Student: Which surface does this binder cover? The target is a barstar (barnase inhibitor) domain-containing protein from Rheinheimera, and the design is an 83-residue minibinder.

Target: MTDQHNNGSVLLQYIAAPSDAICLAKDGMLIKQTILASLQRHFSFPDYFGENLDAAYDLLLDIVDTLTEPTVWRFCTGSQVTTDYDALANWQQLMQDVMQYAQSKGIKLQVELFIEP

Starting binder: MIEEIIKIIKIFYKLGDELFENAENFEELDYMRAAIRLARRLIRYLAKNYPDEAREPVKELMEDYAERIGRYRQRRRELQQQQ

Predicted starting complex, target first:
């Protein structure tokens, strides 16, 4: 667990995701809309919040500001999904930006992505 | 009361814009974010207490907020790369 604290990049895991991983896909699709919906549901973003990754970034920073211990956020792609790779890359950049913010504050945050077959 | 709250939100945006233009490091850039987070709290208040009457202003103000957070996010990347 603690061996995977890497604030530099999303750690890719090619094994079955934990049952509590945040799935980026829905209904066989991994796209911008499913990514945003998953983040909104898991992190309880307010309903008036705009559907864009910069708005999500802001709210994720609020959560980072509350962290007091080394933390790992685990996501998964889902199995047999059609992937918009630009959307996934934008999600990865979002996580990178959030982890770099955490690092600048001395907060240890690692993000893992489980890539399911 | 809606119009008065909108005026205050825009004051925080103006302050945030000035802080953004003058920011040279993470700490100073965080002053910009702090200012616009106060605007966000007031937008949240409008959304909760005036869901019908403030629907369109809230949408527009949240778009304005997201644009500013995008600037903050991009500037953090730039400052990070200067290490």
């Amino acid at each position: 667990m603690t061996d995977q604290h890497n604030n530099g990049s999303v750690l890719l895991q090619y094994i079955a995701a934990p049952s509590d991983a945040i799935c980026l896909a829905k209904d066989g699709m991994l796209i911008k809309q499913t990514i945003l919906a998953s983040l909104q549901r898991h992190f309880s973003f307010p309903d008036y919040f705009g559907e864009n990754l910069d708005a999500a970034y802001d709210l994720l920073l609020d959560i980072v500001d509350t962290l007091t211990e080394p933390t790992v956020w685990r996501f998964c792609t889902g199995s047999q999904v059609t992937t918009d790779y630009d959307a996934l890359a934008n999600w990865q950049q979002l996580m990178q930006d959030v982890m770099q913010y955490a690092q600048s504050k001395g907060i240890k945050l690692q993000v893992e992505l489980f890539i399911e077959p | 009361m809606i119009e008065e709250i909108i005026k205050i939100i825009k004051i925080f945006y103006k302050l945030g814009d000035e802080l953004f233009e003058n920011a040279e490091n993470f700490e100073e850039l965080d002053y910009m974010r702090a200012a616009i987070r106060l605007a966000r709290r007031l937008i949240r208040y409008l959304a909760k207490n005036y869901p019908d009457e403030a629907r369109e202003p809230v949408k527009e103000l949240m778009e304005d907020y997201a644009e500013r957070i995008g600037r903050y996010r991009q500037r953090r990347r730039e400052l990070q790369q200067q290490q």

Tutor: The binder's second and third helices cover an aspartate-rich helix of the target, the loop before it and a neighboring helix. All structures and outcomes here are computed predictions, untested by experiment. Each variant is compared with the reference, the best design so far.

Student: Does the Arg44His variant retain less affinity for the target than the starting design?

Tutor: No, it is predicted to hold more, and it becomes the reference. On binder helix 2, histidine lies against the target's loop residue Tyr48 and hydrogen bonds to it, just as arginine does. Binder Tyr65 also gains contact with target Ala55, so the benefit may be indirect.

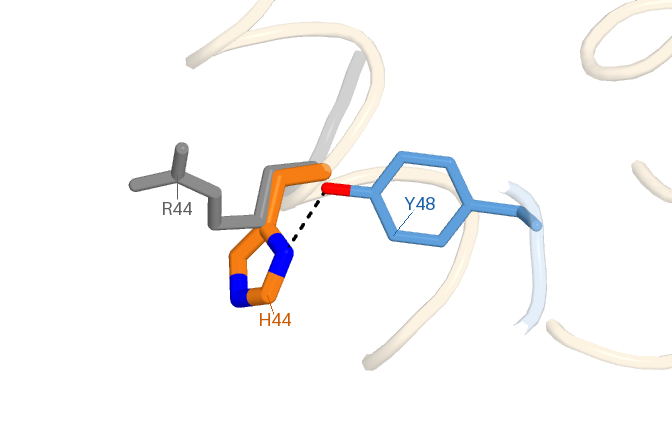
Arg44His beside target Tyr48, with the old side chain gray, the new one orange and the target's residues blue. Each close-up shows one of several predicted models, with close polar atoms joined by dashes; a bond that most other predictions lack is treated as absent in the text.

Student: True or false: relative to the reference, Phe26Leu/Ile43Leu would favor binding.

Tutor: False; predicted binding is about the same, so the reference stays. On helix 2, Leu26 only grazes target Ser104, where phenylalanine rests against it, and position 43 loses its contact with target Tyr48. Neither contact appears decisive.

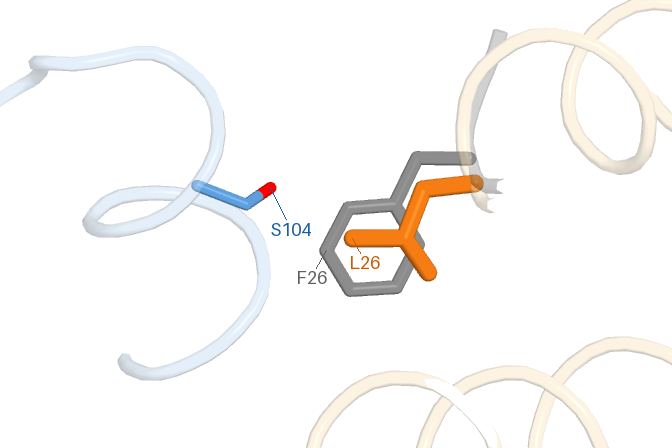
Phe26Leu beside target Ser104.

Student: Does Arg76His reduce the binder's affinity?

Tutor: Yes, modelled affinity decreases. Arg76, on binder helix 3, leans on target Tyr101 and hydrogen bonds to target Ser104. The shorter histidine keeps only the Tyr101 contact. The hydrogen bond probably outweighs the cost of placing arginine near the target's positive Lys105.

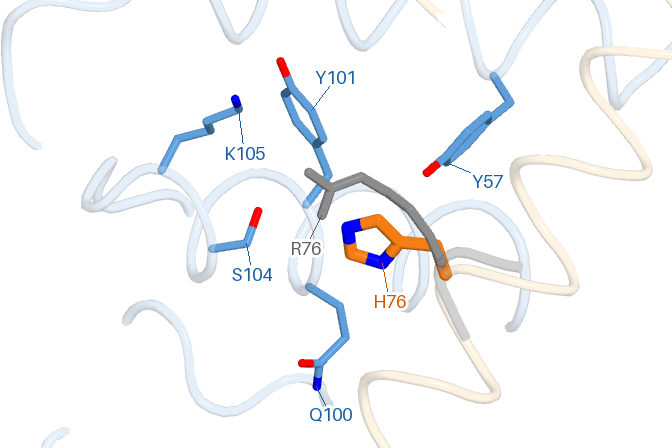
Arg76His with target Tyr101, Ser104 and Lys105.

Student: What is the impact of Gly70His/Arg73Trp on binding strength?

Tutor: Predicted binding strength falls sharply. On binder helix 3, Arg73 forms salt bridges with target Asp54 and Asp97, linking two helices, and lies against target Tyr57 and Leu94. Tryptophan keeps only Tyr57. Binder His70 adds a hydrogen bond to Asp54, apparently too little to compensate, though the pair leaves each mutation's share open.

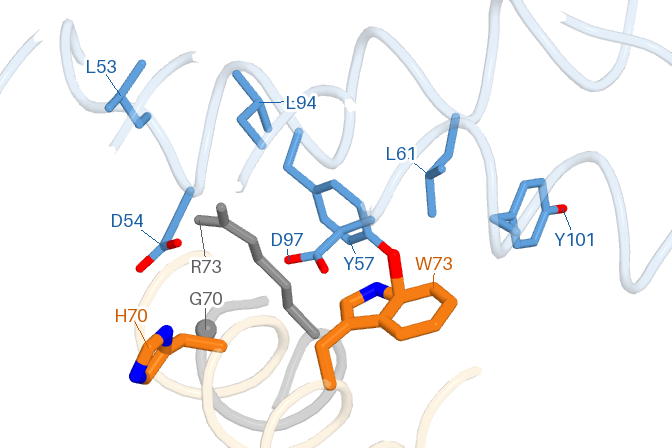
Gly70His/Arg73Trp among target Asp54, Tyr57, Leu94 and Asp97.

Student: Does the Arg73Pro/Gln80His variant retain less affinity than the reference?

Tutor: Yes, it is predicted to retain far less. Proline touches target Tyr57 and Asp97 but forms neither salt bridge, and it may strain helix 3 because it cannot donate a backbone hydrogen bond. Farther along that helix, His80 gives up most of glutamine's contact with target Gln100.

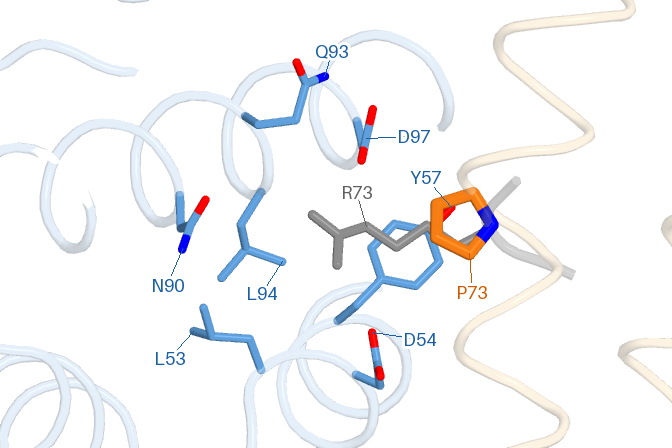
Arg73Pro with target Asp54, Tyr57 and Asp97.

Student: True or false: Gly70Gln would favor binding.

Tutor: False; binding is expected to be essentially unaffected. Glycine scarcely reaches target Asp54, while glutamine settles against it. The added contact brings no evident benefit, so the reference still carries only Arg44His.

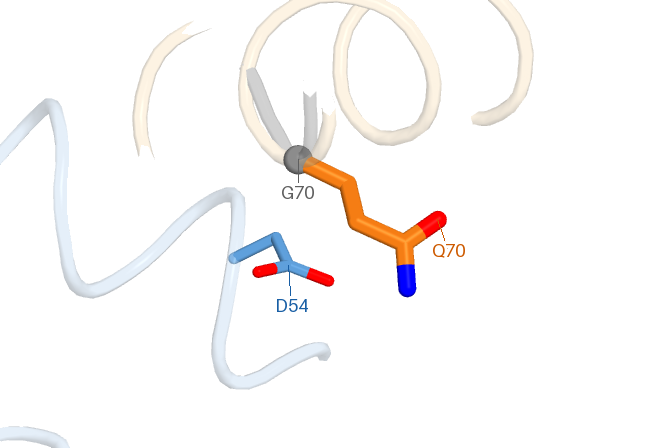
Gly70Gln next to target Asp54.

Student: Does Ala66Gln/Gln80Ala reduce affinity?

Tutor: No, computed affinity increases, and both mutations join Arg44His in the reference. On helix 3, Gln66 keeps alanine's contact with target Asn52 and adds a hydrogen bond to the backbone of target Gly50. Ala80 still meets target Gln100.

Contacts along the target loop also shift: binder Lys48 now touches Tyr48, binder His44 loses its hydrogen bond to that tyrosine, and binder Met62 moves from it to Gly50. An amide long enough to reach the loop's backbone is a plausible reason for the gain, but neither mutation is tested alone.

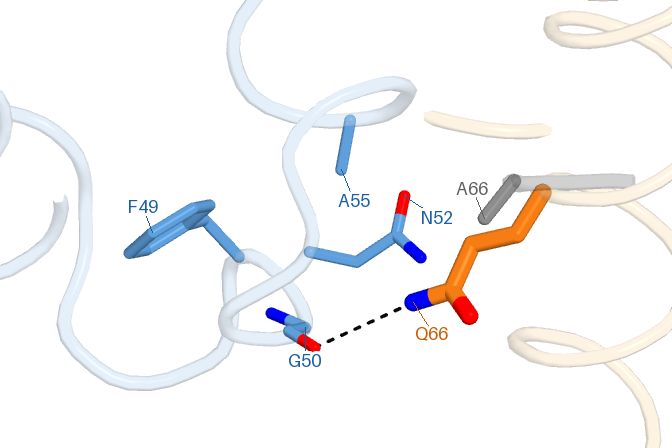
Ala66Gln with target Phe49, Gly50, Asn52 and Ala55.

Student: How does Gln66His/Gly70Asn affect binding strength?

Tutor: Binding strength decreases in the prediction. His66 touches target Ala55 in place of Asn52 and loses the hydrogen bond to target Gly50, while Asn70 gains contact with target Asp54. Binder Arg33 also loses its bonds to target Asp58. Either the local or the distant losses could be responsible.

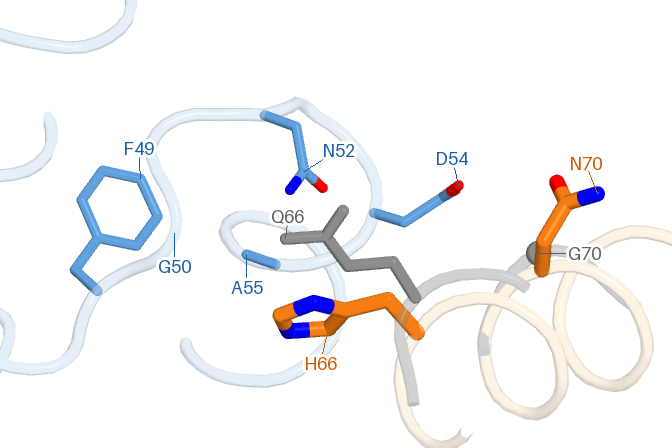
Gln66His/Gly70Asn near target Gly50, Asn52, Asp54 and Ala55.

Student: Does the Met62Ala variant retain less affinity than the reference?

Tutor: Yes, its predicted affinity is lower. Methionine reaches from helix 3 to target Gly50, whereas alanine makes no lasting contact. Binder Arg33 again lets go of target Asp58, so the long side chain may help seat the wider interface.

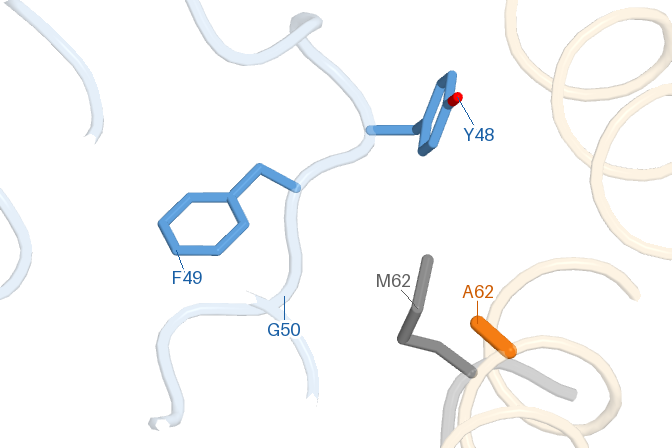
Met62Ala beside target Tyr48, Phe49 and Gly50.

Student: True or false: Phe26Tyr would favor binding.

Tutor: False; modelled binding is about level, and phenylalanine stays. Tyrosine preserves the contact with target Ser104 and adds a hydrogen bond to target Gln100. That bond may simply replace ones both groups would make with water.

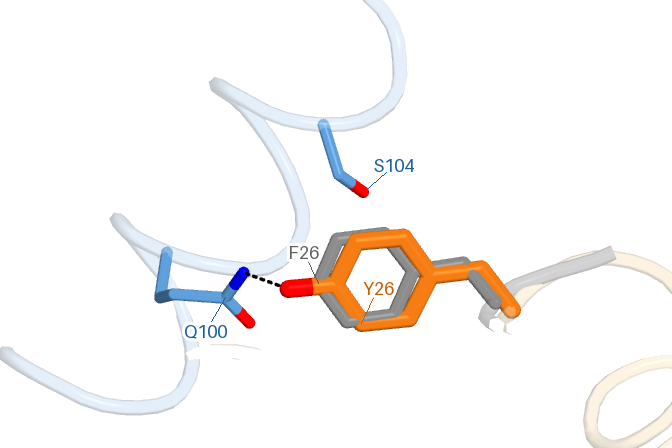
Phe26Tyr with target Gln100 and Ser104.

Student: Does Tyr65Glu reduce affinity?

Tutor: Yes, predicted affinity drops steeply. On helix 3, tyrosine fits against target Ala55 and Asp58 and hydrogen bonds to the latter. Glutamate holds none of these contacts, and binder Arg40 loses its salt bridge to target Asp62. Removing the ring and bringing negative charge to an acidic surface probably both hurt.

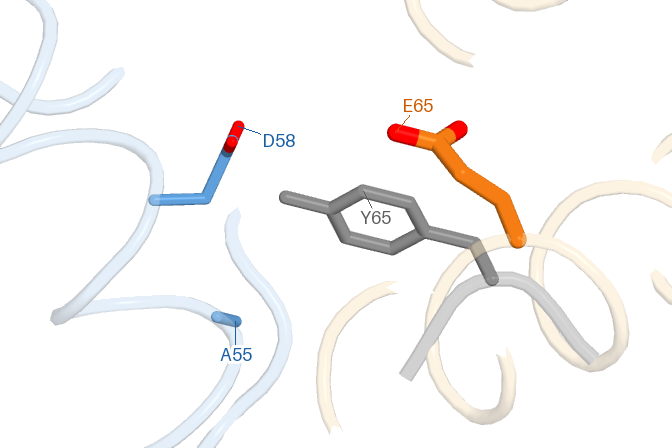
Tyr65Glu beside target Ala55 and Asp58.

Student: What does Arg33Ile do to binding strength?

Tutor: Computed binding strength decreases greatly. From helix 2, Arg33 pairs with the target's Asp58, Asp62 and Asp65, hydrogen bonds to the Asp58 backbone and rests on target Leu61. Short, uncharged isoleucine makes no stable contact with this acidic cluster. Binder Arg37 picks up the bonds to Asp58, evidently without making up the loss.

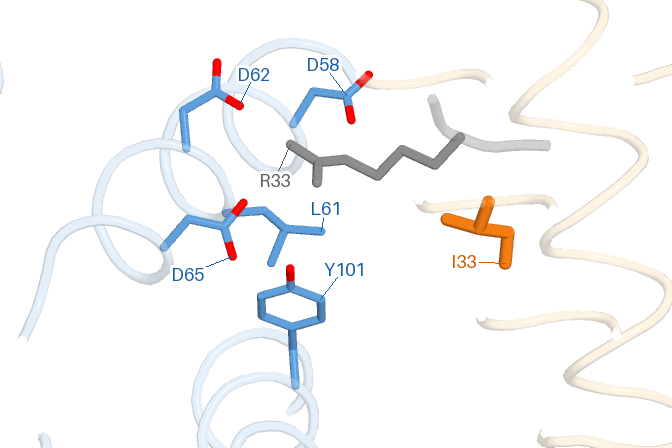
Arg33Ile with target Asp58, Leu61, Asp62 and Asp65.

Student: Does the Tyr72Ala/Arg73Tyr variant retain less affinity than the reference?

Tutor: Yes, far less is predicted. On helix 3, Ala72 loses the ring's packing against target Tyr57 and Leu61. Tyr73 touches target Asp54, Tyr57 and Asp97 and hydrogen bonds to Asp97, but a neutral side chain cannot keep the salt bridges. Both mutations may contribute.

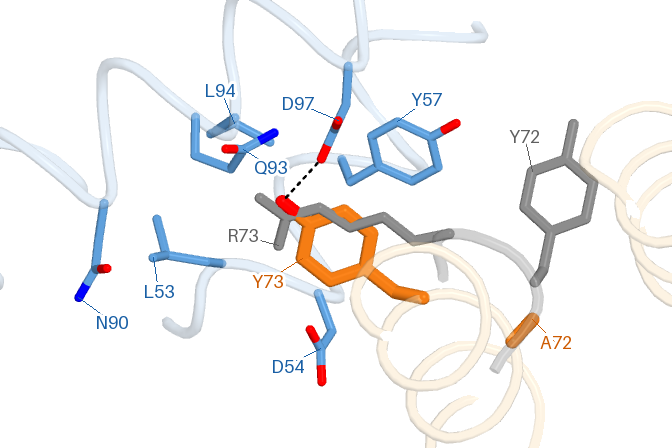
Tyr72Ala/Arg73Tyr among target Asp54, Tyr57, Leu94 and Asp97.

Student: True or false: Arg40Met/Tyr65Ile would favor binding.

Tutor: False; it is expected to disfavor binding strongly. Arg40, on binder helix 2, forms salt bridges with target Asp58 and Asp62 and touches target Leu59, while methionine meets only target Tyr48. Ile65 loses tyrosine's hold on target Ala55 and Asp58. Nonpolar side chains seem poor partners for these aspartates, though the two effects cannot be separated.

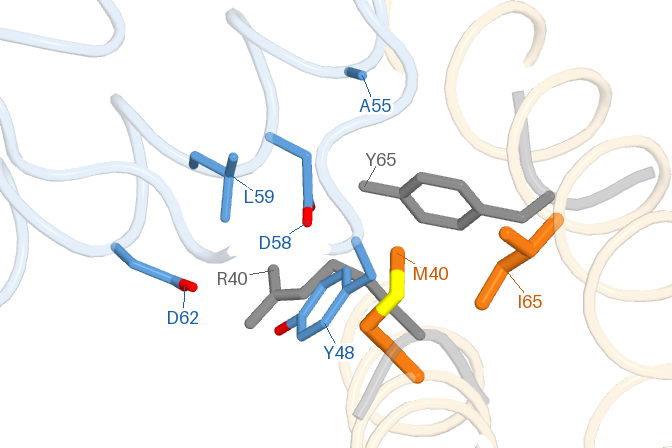
Arg40Met/Tyr65Ile with target Tyr48, Ala55, Asp58, Leu59 and Asp62.

Student: Does Phe26His/Arg33Asp reduce affinity?

Tutor: Yes, modelled affinity falls a long way. His26 maintains the contact with target Ser104, but Asp33 loses all of arginine's salt bridges and only brushes target Tyr101. Given Arg33Ile, position 33 is the likelier cause, and the target's aspartates may also repel the new charge.

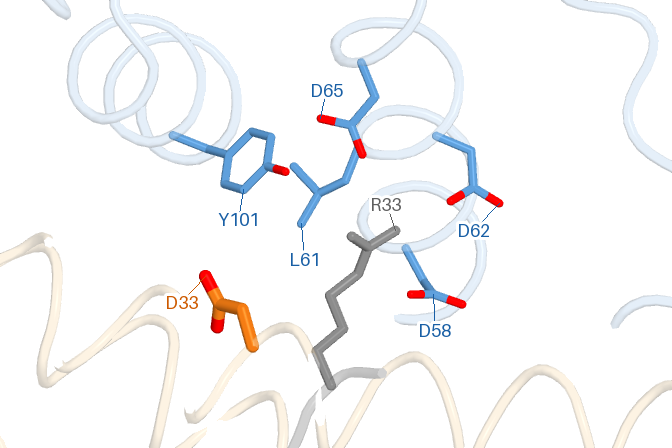
Arg33Asp with target Asp58, Asp62, Asp65 and Tyr101.

Student: What is the effect of Arg73Gln on binding strength?

Tutor: Predicted binding strength decreases sharply. Glutamine still touches target Tyr57 and hydrogen bonds to target Asp97, but the salt bridges and the contact with target Leu94 disappear. Binder Gln66 also loses its bond to target Gly50. This variant isolates position 73 and suggests that polarity cannot replace arginine's charge and reach, which fits the tryptophan, proline and tyrosine variants too.

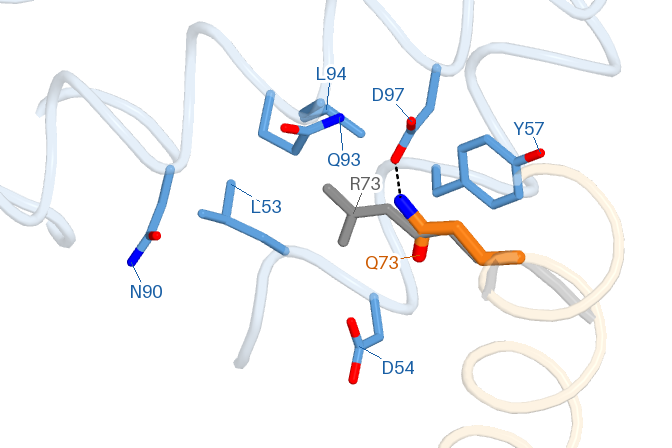
Arg73Gln among target Asp54, Tyr57, Leu94 and Asp97.

Student: Does the Tyr72Arg/Arg76Phe variant retain less affinity than the reference?

Tutor: Yes, it is computed to retain much less. Arg72 hydrogen bonds to target Tyr57 but gives up tyrosine's packing there and on target Leu61. Phe76 lies against target Gln100 and Tyr101 but, like histidine, lacks the bond to target Ser104. The binder's net charge is unchanged, so the placement of charges and rings seems to matter.

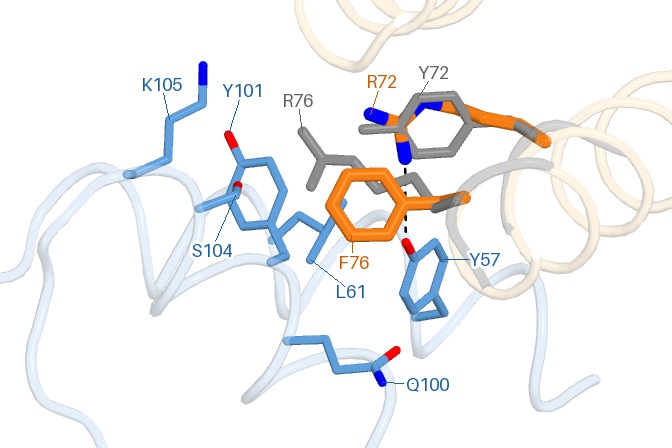
Tyr72Arg/Arg76Phe with target Tyr57, Leu61, Gln100, Tyr101 and Ser104.

Student: Which design comes out best overall?

Tutor: The one carrying Arg44His/Ala66Gln/Gln80Ala. It is predicted to bind far better than the starting design, and its interface is modelled with confidence.

Its sequence: MIEEIIKIIKIFYKLGDELFENAENFEELDYMRAAIRLARRLIHYLAKNYPDEAREPVKELMEDYQERIGRYRQRRRELAQQQ

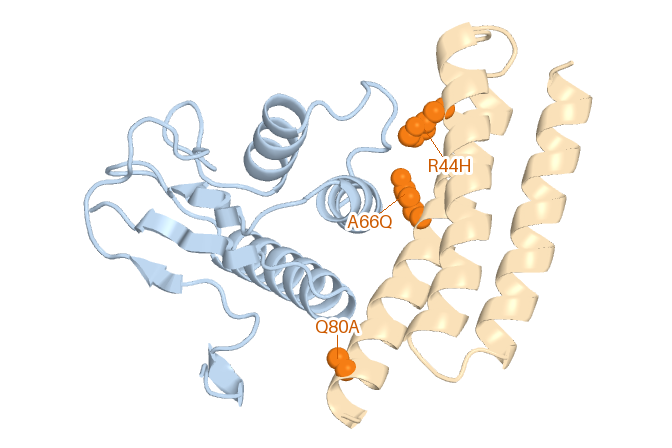
The whole complex, with the target pale blue, the binder pale orange and the side chains of Arg44His/Ala66Gln/Gln80Ala as orange spheres.

Student: So what does this target want from a binder?

Tutor: The predictions favor arginines that reach its aspartates: binder Arg33 at target Asp58, Asp62 and Asp65, and binder Arg73 between target Asp54 and Asp97. They also favor binder Tyr65, which both packs and hydrogen bonds at target Asp58. Binder Arg40 at the acidic cluster and Tyr72 over target Tyr57 and Leu61 look valuable too, though that evidence comes from paired mutations.

Around this core, the predictions prefer binder His44, a long Met62 and probably a hydrogen-bonding Gln66 along the target loop, with binder Arg76 reaching target Ser104. Binder positions 26 and 70 tolerate some change, but extra contacts there bring no predicted gain.

The changes to avoid are acidic side chains facing the aspartates, neutral replacements for the central arginines, removal of the interface tyrosines and, probably, proline within a binding helix.